Scientist: The surface in question is a stretch of strand, bordered by loops and helices, on an octopus SCP domain-containing protein. A 66-residue minibinder covers it.

The target is: MIETSSLNLKHQSPKIFQSVAQTLAMFSKDCLETHNKYRHQHNSPPLHLSEQLSKMAQKWAESVAKESYISYSSQLYRGQQIGQNIVFRWTKQGAAFSGSEVADLWYSQVKNFDFSHYKHRMDTGHFTQLVWKNSQYIGIGKAGNSVGAVAVVVFYFPAGNIQEELQDNVFKTF

The starting binder is: MKTRLELIKDVKEMFENPEDSKIKETISSLSKEEREKIRKILKGTQPSFPEDKEAYKKIIKELNSQ

Here is the predicted structure of the unmutated complex.
């Protein structure tokens, strides 16, 4: 059962083969779009994908995956700290997870955030960085390791999660 | 003594097959030093997804029982 199609032609079809580059592009698109969905709900401007931050995030994701250890980068971008969300997953099932699922996971920390008492906390920091108003750029990297576990690294610039700036950068939903 | 890569394979396999008997078998086969290395790997890779958290709890429980 072979389906044929062609763009720009009147005749048909085929199977989709996705390269590693095409798979990462789909992951990045989903992750960015889901970030911007939540940012819109929280009255923050959309993030824009940065090729330079994505190259940095990709190299860091490869390091995290290789080491099988989550560590946060001390790299500076334009002389300033970067914001970071990182997840690592051991199982093969995790290797199939989408960019939207990762963003959903990080956003889920909104349930822990107290909008009547703004305080930076470890169990809200993924959410607050994701919706941080003043962050303008995002870089997205994803890497597997030799045993099939996966790391995802997202970098943000300017960095969020500055205690004194929470009130100006994290808003309630409409 | 298992290498770090071999220990990483053991950890991944326990997350993929988190049956109590398999976890116990794997951990019981390790030396005290290897179990400590597993603890460090787990500390640096704490899971966020719910099903992975359940496997993590089982692995930690078994490590603590040794």
């Amino acid at each position: 059962m072979i389906e044929t199609s062609s763009l720009n032609l009147k005749h048909q079809s085929p199977k989709i083969f996705q390269s590693v580059a095409q798979t990462l592009a789909m992951f990045s698109k989903d992750c960015l779009e889901t970030h911007n969905k939540y940012r819109h709900q929280h009255n923050s401007p959309p993030l824009h994908l940065s090729e330079q931050l994505s190259k940095m995030a990709q190299k860091w994701a490869e390091s995290v995956a290789k080491e099988s250890y989550i560590s946060y980068s001390s790299q500076l971008y334009r002389g300033q700290q970067i914001g970071q969300n990182i997840v690592f997953r051991w199982t093969k099932q995790g290797a199939a997870f989408s960019g939207s699922e990762v963003a959903d996971l990080w956003y889920s920390q909104v349930k822990n955030f107290d909008f009547s008492h703004y305080k930076h906390r470890m169990d809200t920091g993924h959410f607050t960085q994701l919706v941080w108003k003043n962050s303008q750029y995002i870089g997205i990297g994803k890497a597997g390791n030799s045993v099939g576990a996966v790391a995802v690294v997202v970098f943000y610039f300017p960095a969020g999660n500055i205690q004194e700036e929470l009130q100006d950068n994290v808003f309630k939903t409409f | 003594m298992k290498t770090r890569l071999e220990l990483i394979k053991d950890v991944k396999e326990m997350f993929e097959n988190p049956e109590d008997s398999k976890i116990k078998e794997t951990i019981s086969s390790l030396s005290k030093e290897e179990r400590e290395k597993i603890r460090k790997i787990l500390k640096g890779t704490q899971p966020s997804f719910p099903e992975d958290k359940e496997a993590y709890k089982k692995i930690i429980k078994e490590l603590n029982s040794q």

Colleague: Every structure and binding outcome here comes from computed models of the complex, with nothing measured. Each variant is compared with the baseline, the best design so far.

Scientist: The binder's K12, in helix 1, lies against target W90, V147 and G148 and hydrogen-bonds to V147's backbone. Its I41, in helix 3, also touches W90. Does K12->F with I41->Y match, exceed or fall short of the baseline?

Colleague: It is predicted to fall far short, with no reliable bound arrangement. Two new rings may crowd W90, though neither mutation can be singled out.

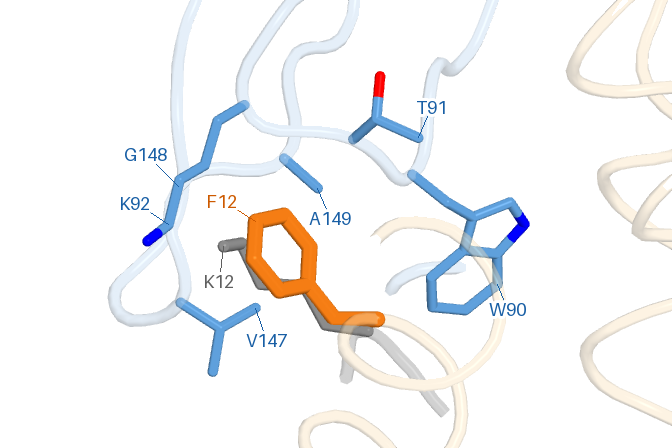
K12->F near target W90 and V147, with the old side chain gray, the new one orange and target residues blue. The close-ups each come from a single predicted structure, whose polar contacts are dashed; some don't hold up in repeat predictions, and the text doesn't count them.

Scientist: Binder D52, in helix 4, forms a salt bridge with target R89. With D52->Y alone, would binding stay the same?

Colleague: No, predicted binding drops sharply, and the binder's placement becomes uncertain. Tyrosine lacks the negative charge that pairs with arginine, a likely cause.

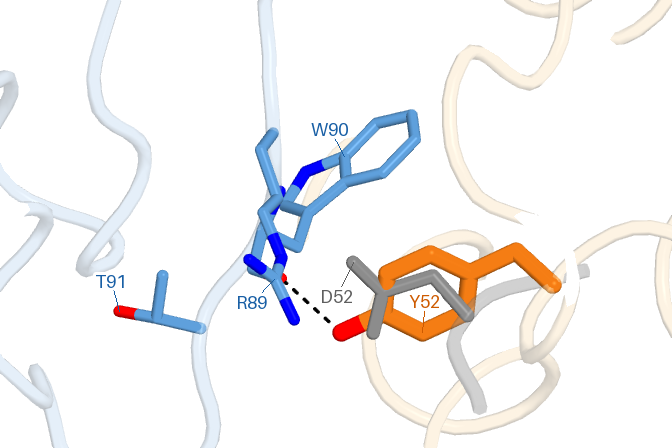
D52->Y beside target R89, W90 and T91.

Scientist: In binder helix 1, R4 hydrogen-bonds to target E67's backbone and V11 touches target W90. After R4->S and V11->L, is binding tighter or weaker?

Colleague: Much weaker in the prediction, with no dependable complex. Serine is probably too short to reach E67, and leucine may crowd W90; either could be responsible.

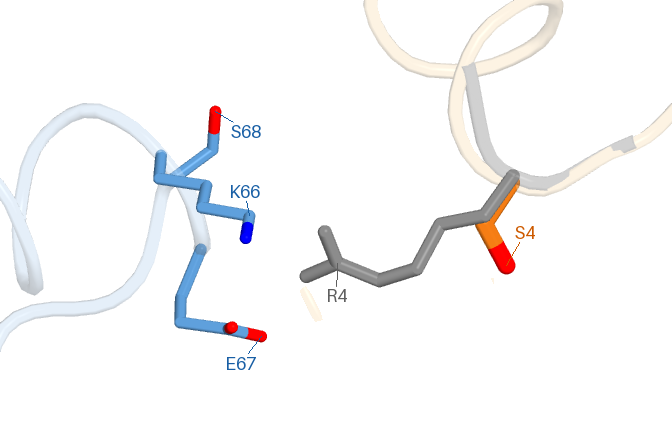
R4->S overlaid on the earlier pose, near target E67 and S68.

Scientist: Binder G44, in helix 3, makes a backbone-to-backbone hydrogen bond with target I70. Is G44->I beneficial, detrimental or neutral?

Colleague: Strongly detrimental, as modelled, and the docking is unresolved. A branched side chain may disfavor the backbone shape that glycine allows.

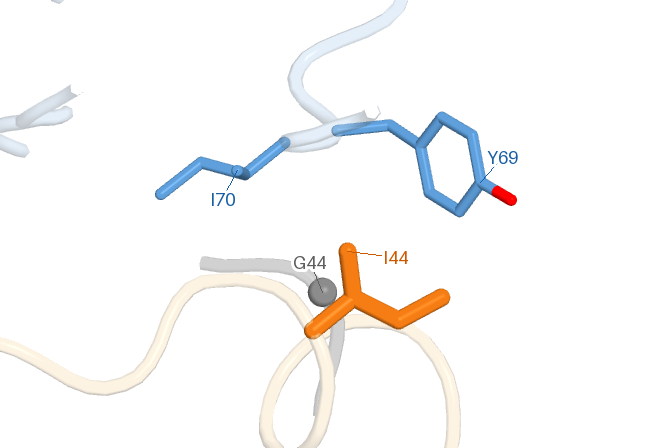
G44->I beside target Y69 and I70.

Scientist: F49, in the binder's loop, rests against target R89, F97 and L105. Does F49->I retain the baseline's binding?

Colleague: It falls well below it in the prediction, without a trustworthy pose. Isoleucine is hydrophobic too, but probably cannot span this patch as a flat ring does.

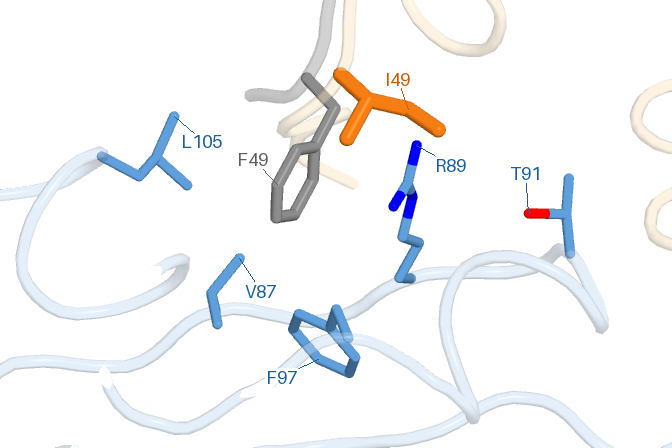
F49->I overlaid on the earlier pose, among target R89, F97 and L105.

Scientist: Binder K12 touches target W90, V147 and G148, while E51 in helix 4 pairs with target R89. Would K12->E with E51->I leave binding unchanged?

Colleague: No, a large decrease is expected, and no clear complex emerges. One mutation reverses a charge and the other removes a salt-bridge partner, so both are suspects.

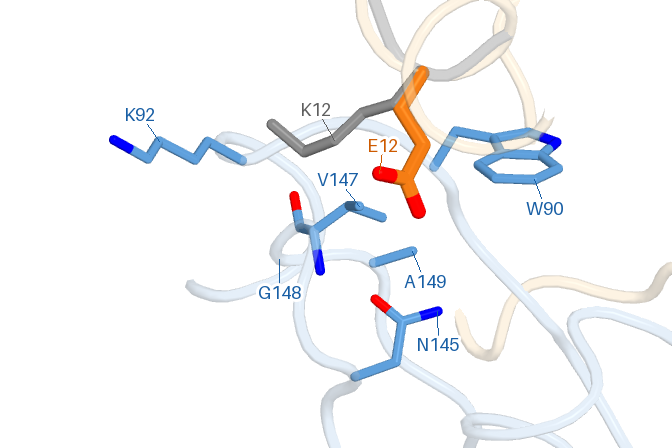
K12->E overlaid on the earlier pose, near target W90 and V147.

Scientist: The binder's loop residue T45 nestles against target S68, F88 and W90, hydrogen-bonding to W90. Does T45->L bind more or less avidly?

Colleague: Far less avidly, the prediction suggests, with its contacts uncertain. The space may be too tight for leucine.

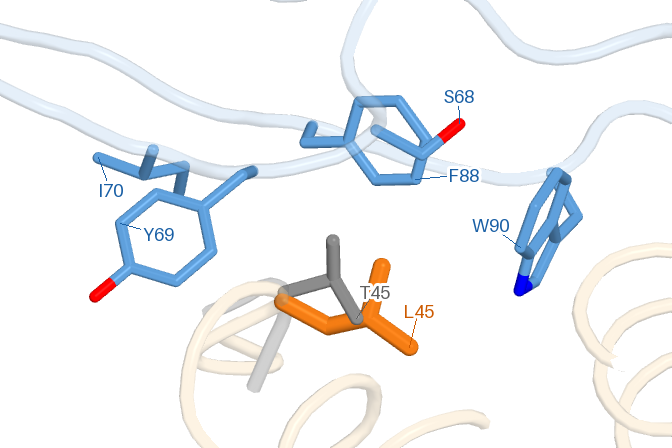
T45->L among target S68, F88 and W90.

Scientist: How would you label T45->F, at that same spot against S68, F88 and W90?

Colleague: Severely detrimental to computed binding, with no settled placement. Aromatic neighbors can favor a ring, but there is probably no room for one here.

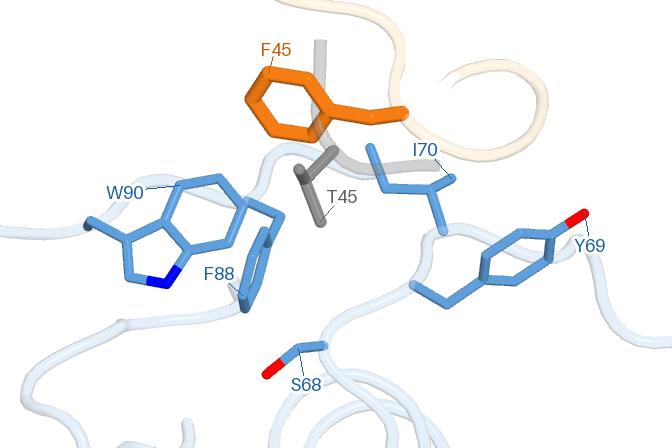
T45->F among target S68, F88 and W90.

Scientist: T45->I changes that site again, together with K9->F in binder helix 1, where the lysine touches target V147. Where does this variant stand?

Colleague: Far below the baseline in predicted binding, and without a credible pose. Isoleucine branches like threonine but is larger and lacks the hydroxyl. That fits a cramped site, although K9->F could also be to blame.

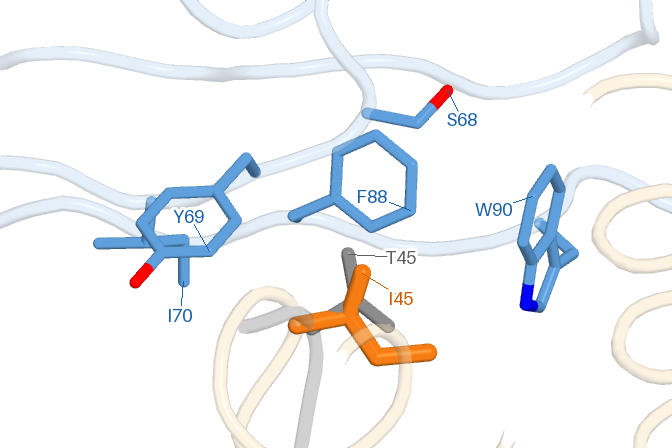
T45->I among target S68, F88 and W90.

Scientist: If the only difference were G44->Y, where the binder's backbone bonds to target I70, would binding hold steady?

Colleague: No, it is predicted to decrease. The backbone bond survives and tyrosine leans against target Y69, but that contact apparently does not repay the loss of glycine.

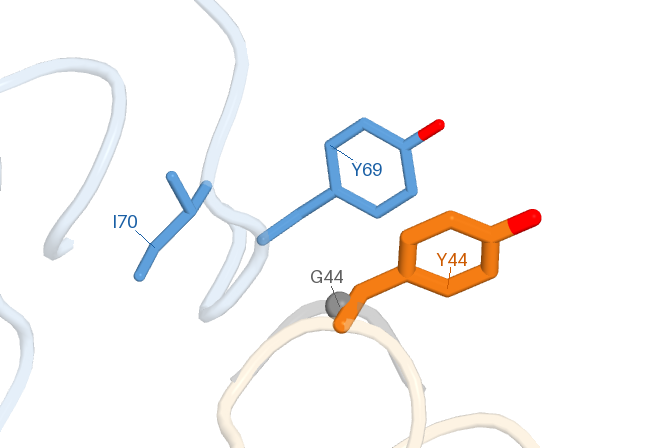
G44->Y beside target Y69 and I70.

Scientist: Binder F15, in helix 1, touches target W90, and binder E51 pairs with target R89. Does F15->I with E51->P strengthen or weaken binding?

Colleague: It greatly weakens modelled binding, leaving the arrangement in doubt. Isoleucine may cover W90 poorly, while proline removes a charge and could distort helix 4. Their effects cannot be separated.

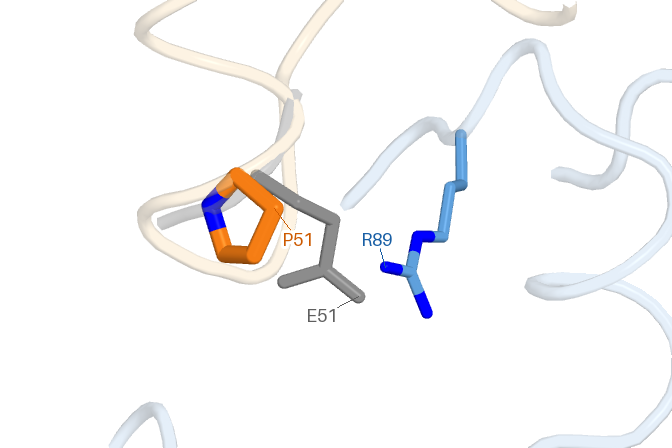
E51->P overlaid on the earlier pose, beside target R89.

Scientist: K40, in binder helix 3, only grazes target Y69. Is K40->W helpful, harmful or neutral?

Colleague: Very harmful, by prediction. Tryptophan makes little more of Y69, while binder T45 loses its packing with target S68, and binder D52 with target R89. The bulky ring may shift how the binder sits.

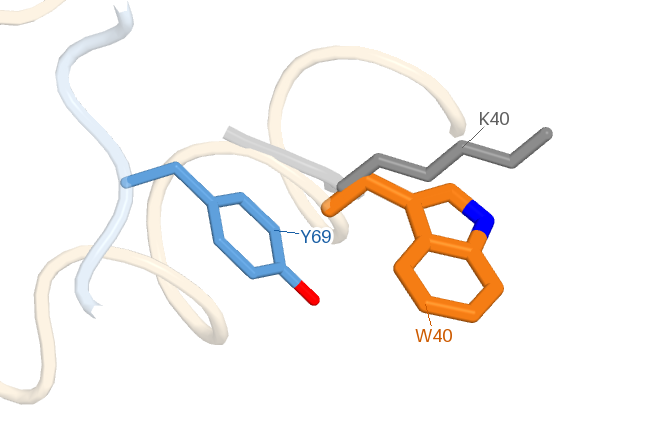
K40->W beside target Y69.

Scientist: Does G44->L, again at the backbone link to target I70, equal, beat or trail the baseline?

Colleague: It is expected to trail badly, and its pose is unreliable. Alongside isoleucine and tyrosine, this suggests the end of helix 3 needs glycine's small size or flexibility.

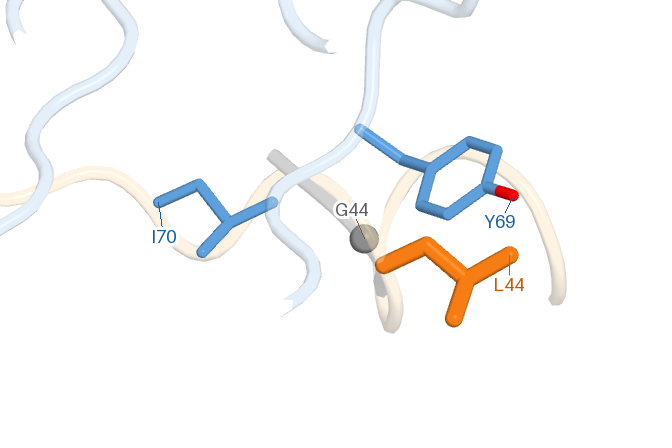
G44->L beside target Y69 and I70.

Scientist: S48, in the binder's loop, touches target L105. Would binding be the same with S48->Q?

Colleague: No, it is predicted to increase, and this becomes the baseline. Glutamine hydrogen-bonds to target W106 and the backbone of I86, and lies against V87, L105 and H126. Its longer reach and polar amide probably outweigh the loss of binder T45's hydrogen bond to target W90.

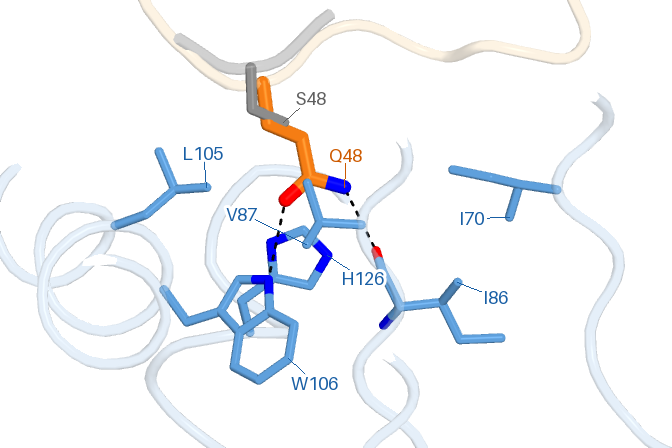
S48->Q among target I86, V87, L105, W106 and H126.

Scientist: In this baseline, binder I8 and K12 both touch target W90 and V147, and K12 also meets G148. Is binding more or less avid after I8->L with K12->R?

Colleague: More avid, as modelled, so both mutations are carried forward. Both new side chains contact W90 and V147, and R12 hydrogen-bonds to V147's backbone, which K12 no longer does in the S48->Q design. Arginine's broad hydrogen-bonding tip may help, but so may leucine's shape.

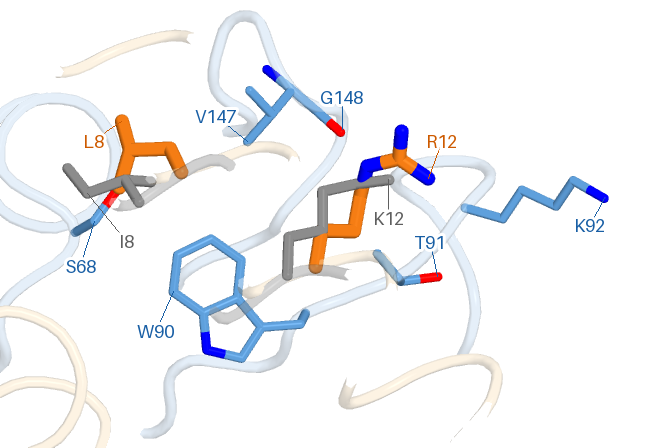
K12->R and I8->L near target W90 and V147.

Scientist: Binder F49 now rests on target V87, R89, F97 and L105, and binder D52 still pairs with R89. Which label fits F49->W with D52->S?

Colleague: Detrimental, in the prediction. Tryptophan adds target E101 and V102 and bonds to F88's backbone, but serine makes no lasting contact. Elsewhere, binder R12 and Q48 gain bonds to the target backbone, while binder Q46 lets go of target I70, and Q48 of L105. The lost salt bridge may outweigh the gains, though tryptophan could carry its own cost.

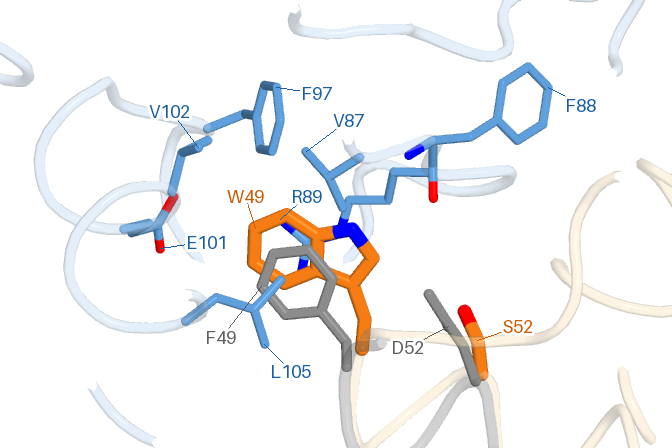
F49->W and D52->S near target R89, F97 and L105.

Scientist: Binder R12 touches target W90 and bonds to V147's backbone, and binder G44 bonds to target I70. Does R12->Y with G44->F keep pace with the baseline?

Colleague: Its computed binding falls far behind, with no convincing complex. That echoes the earlier variants with rings at these positions, without showing which mutation matters more.

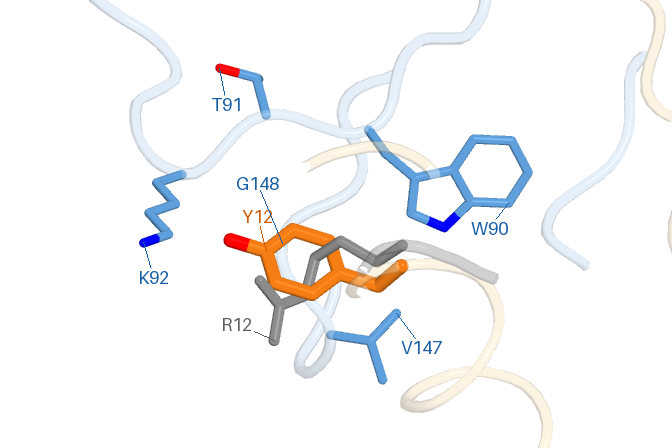
R12->Y near target W90, T91 and V147.

Scientist: E16, in binder helix 1, lies against target K92. Would E16->V alone leave binding as it is?

Colleague: No, predicted binding rises, and the mutation is kept. Valine contacts target T91 as well as K92. Binder R12 moves its hydrogen bond from V147's backbone to T91's, binder L8 and T45 meet target S68, and binder Q46 loses target I70. A compact nonpolar side chain may fit this target loop better than glutamate, despite the lysine nearby.

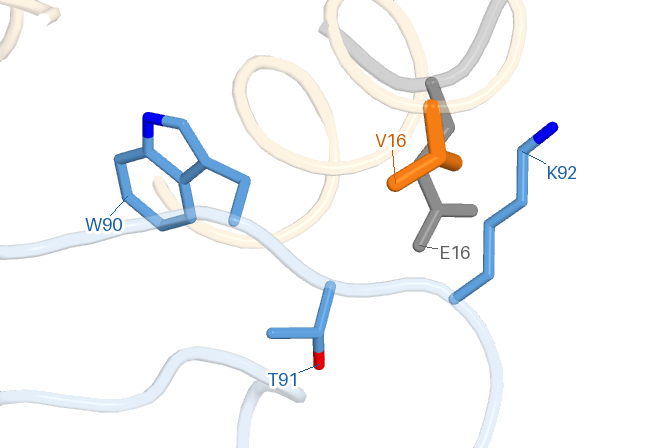
E16->V beside target W90, T91 and K92.

Scientist: Which design ranks highest overall?

Colleague: The one combining I8->L, K12->R, E16->V and S48->Q. It is predicted to bind far better than the start, with a confidently modelled interface.

Its sequence is: MKTRLELLKDVREMFVNPEDSKIKETISSLSKEEREKIRKILKGTQPQFPEDKEAYKKIIKELNSQ

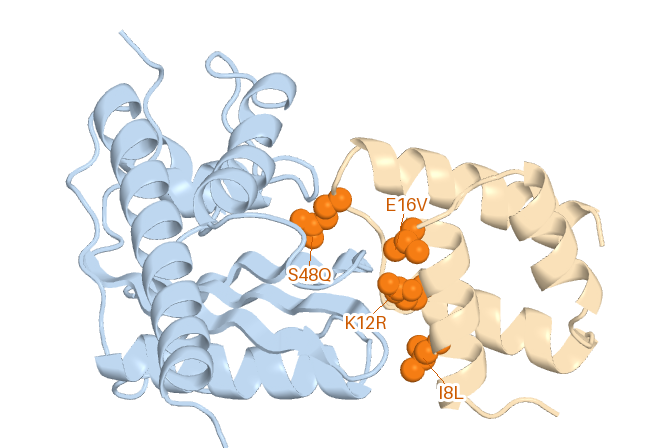
The final complex, target pale blue and binder pale orange, with side chains that differ from the start as orange spheres.

Scientist: So what does this target want from a binder?

Colleague: The predictions favor snug packing around target W90, supplied by binder V11, R12, F15, I41 and T45. Nearby, binder L8 covers target V147, a compact nonpolar residue at 16 meets target T91 and K92, and R12 donates a hydrogen bond to the target backbone. In the binder's loop, they favor a long polar side chain at 48, reaching target I86 and W106, and phenylalanine at 49. Acids at binder 51 and 52 complement target R89.

They disfavor replacing G44 with bulky residues, enlarging T45, putting tryptophan at 40, or removing the ring at 49 or the charge at 52. Rings or an acid at 12, and losing E51, also look unfavorable, though that evidence comes only from paired mutations.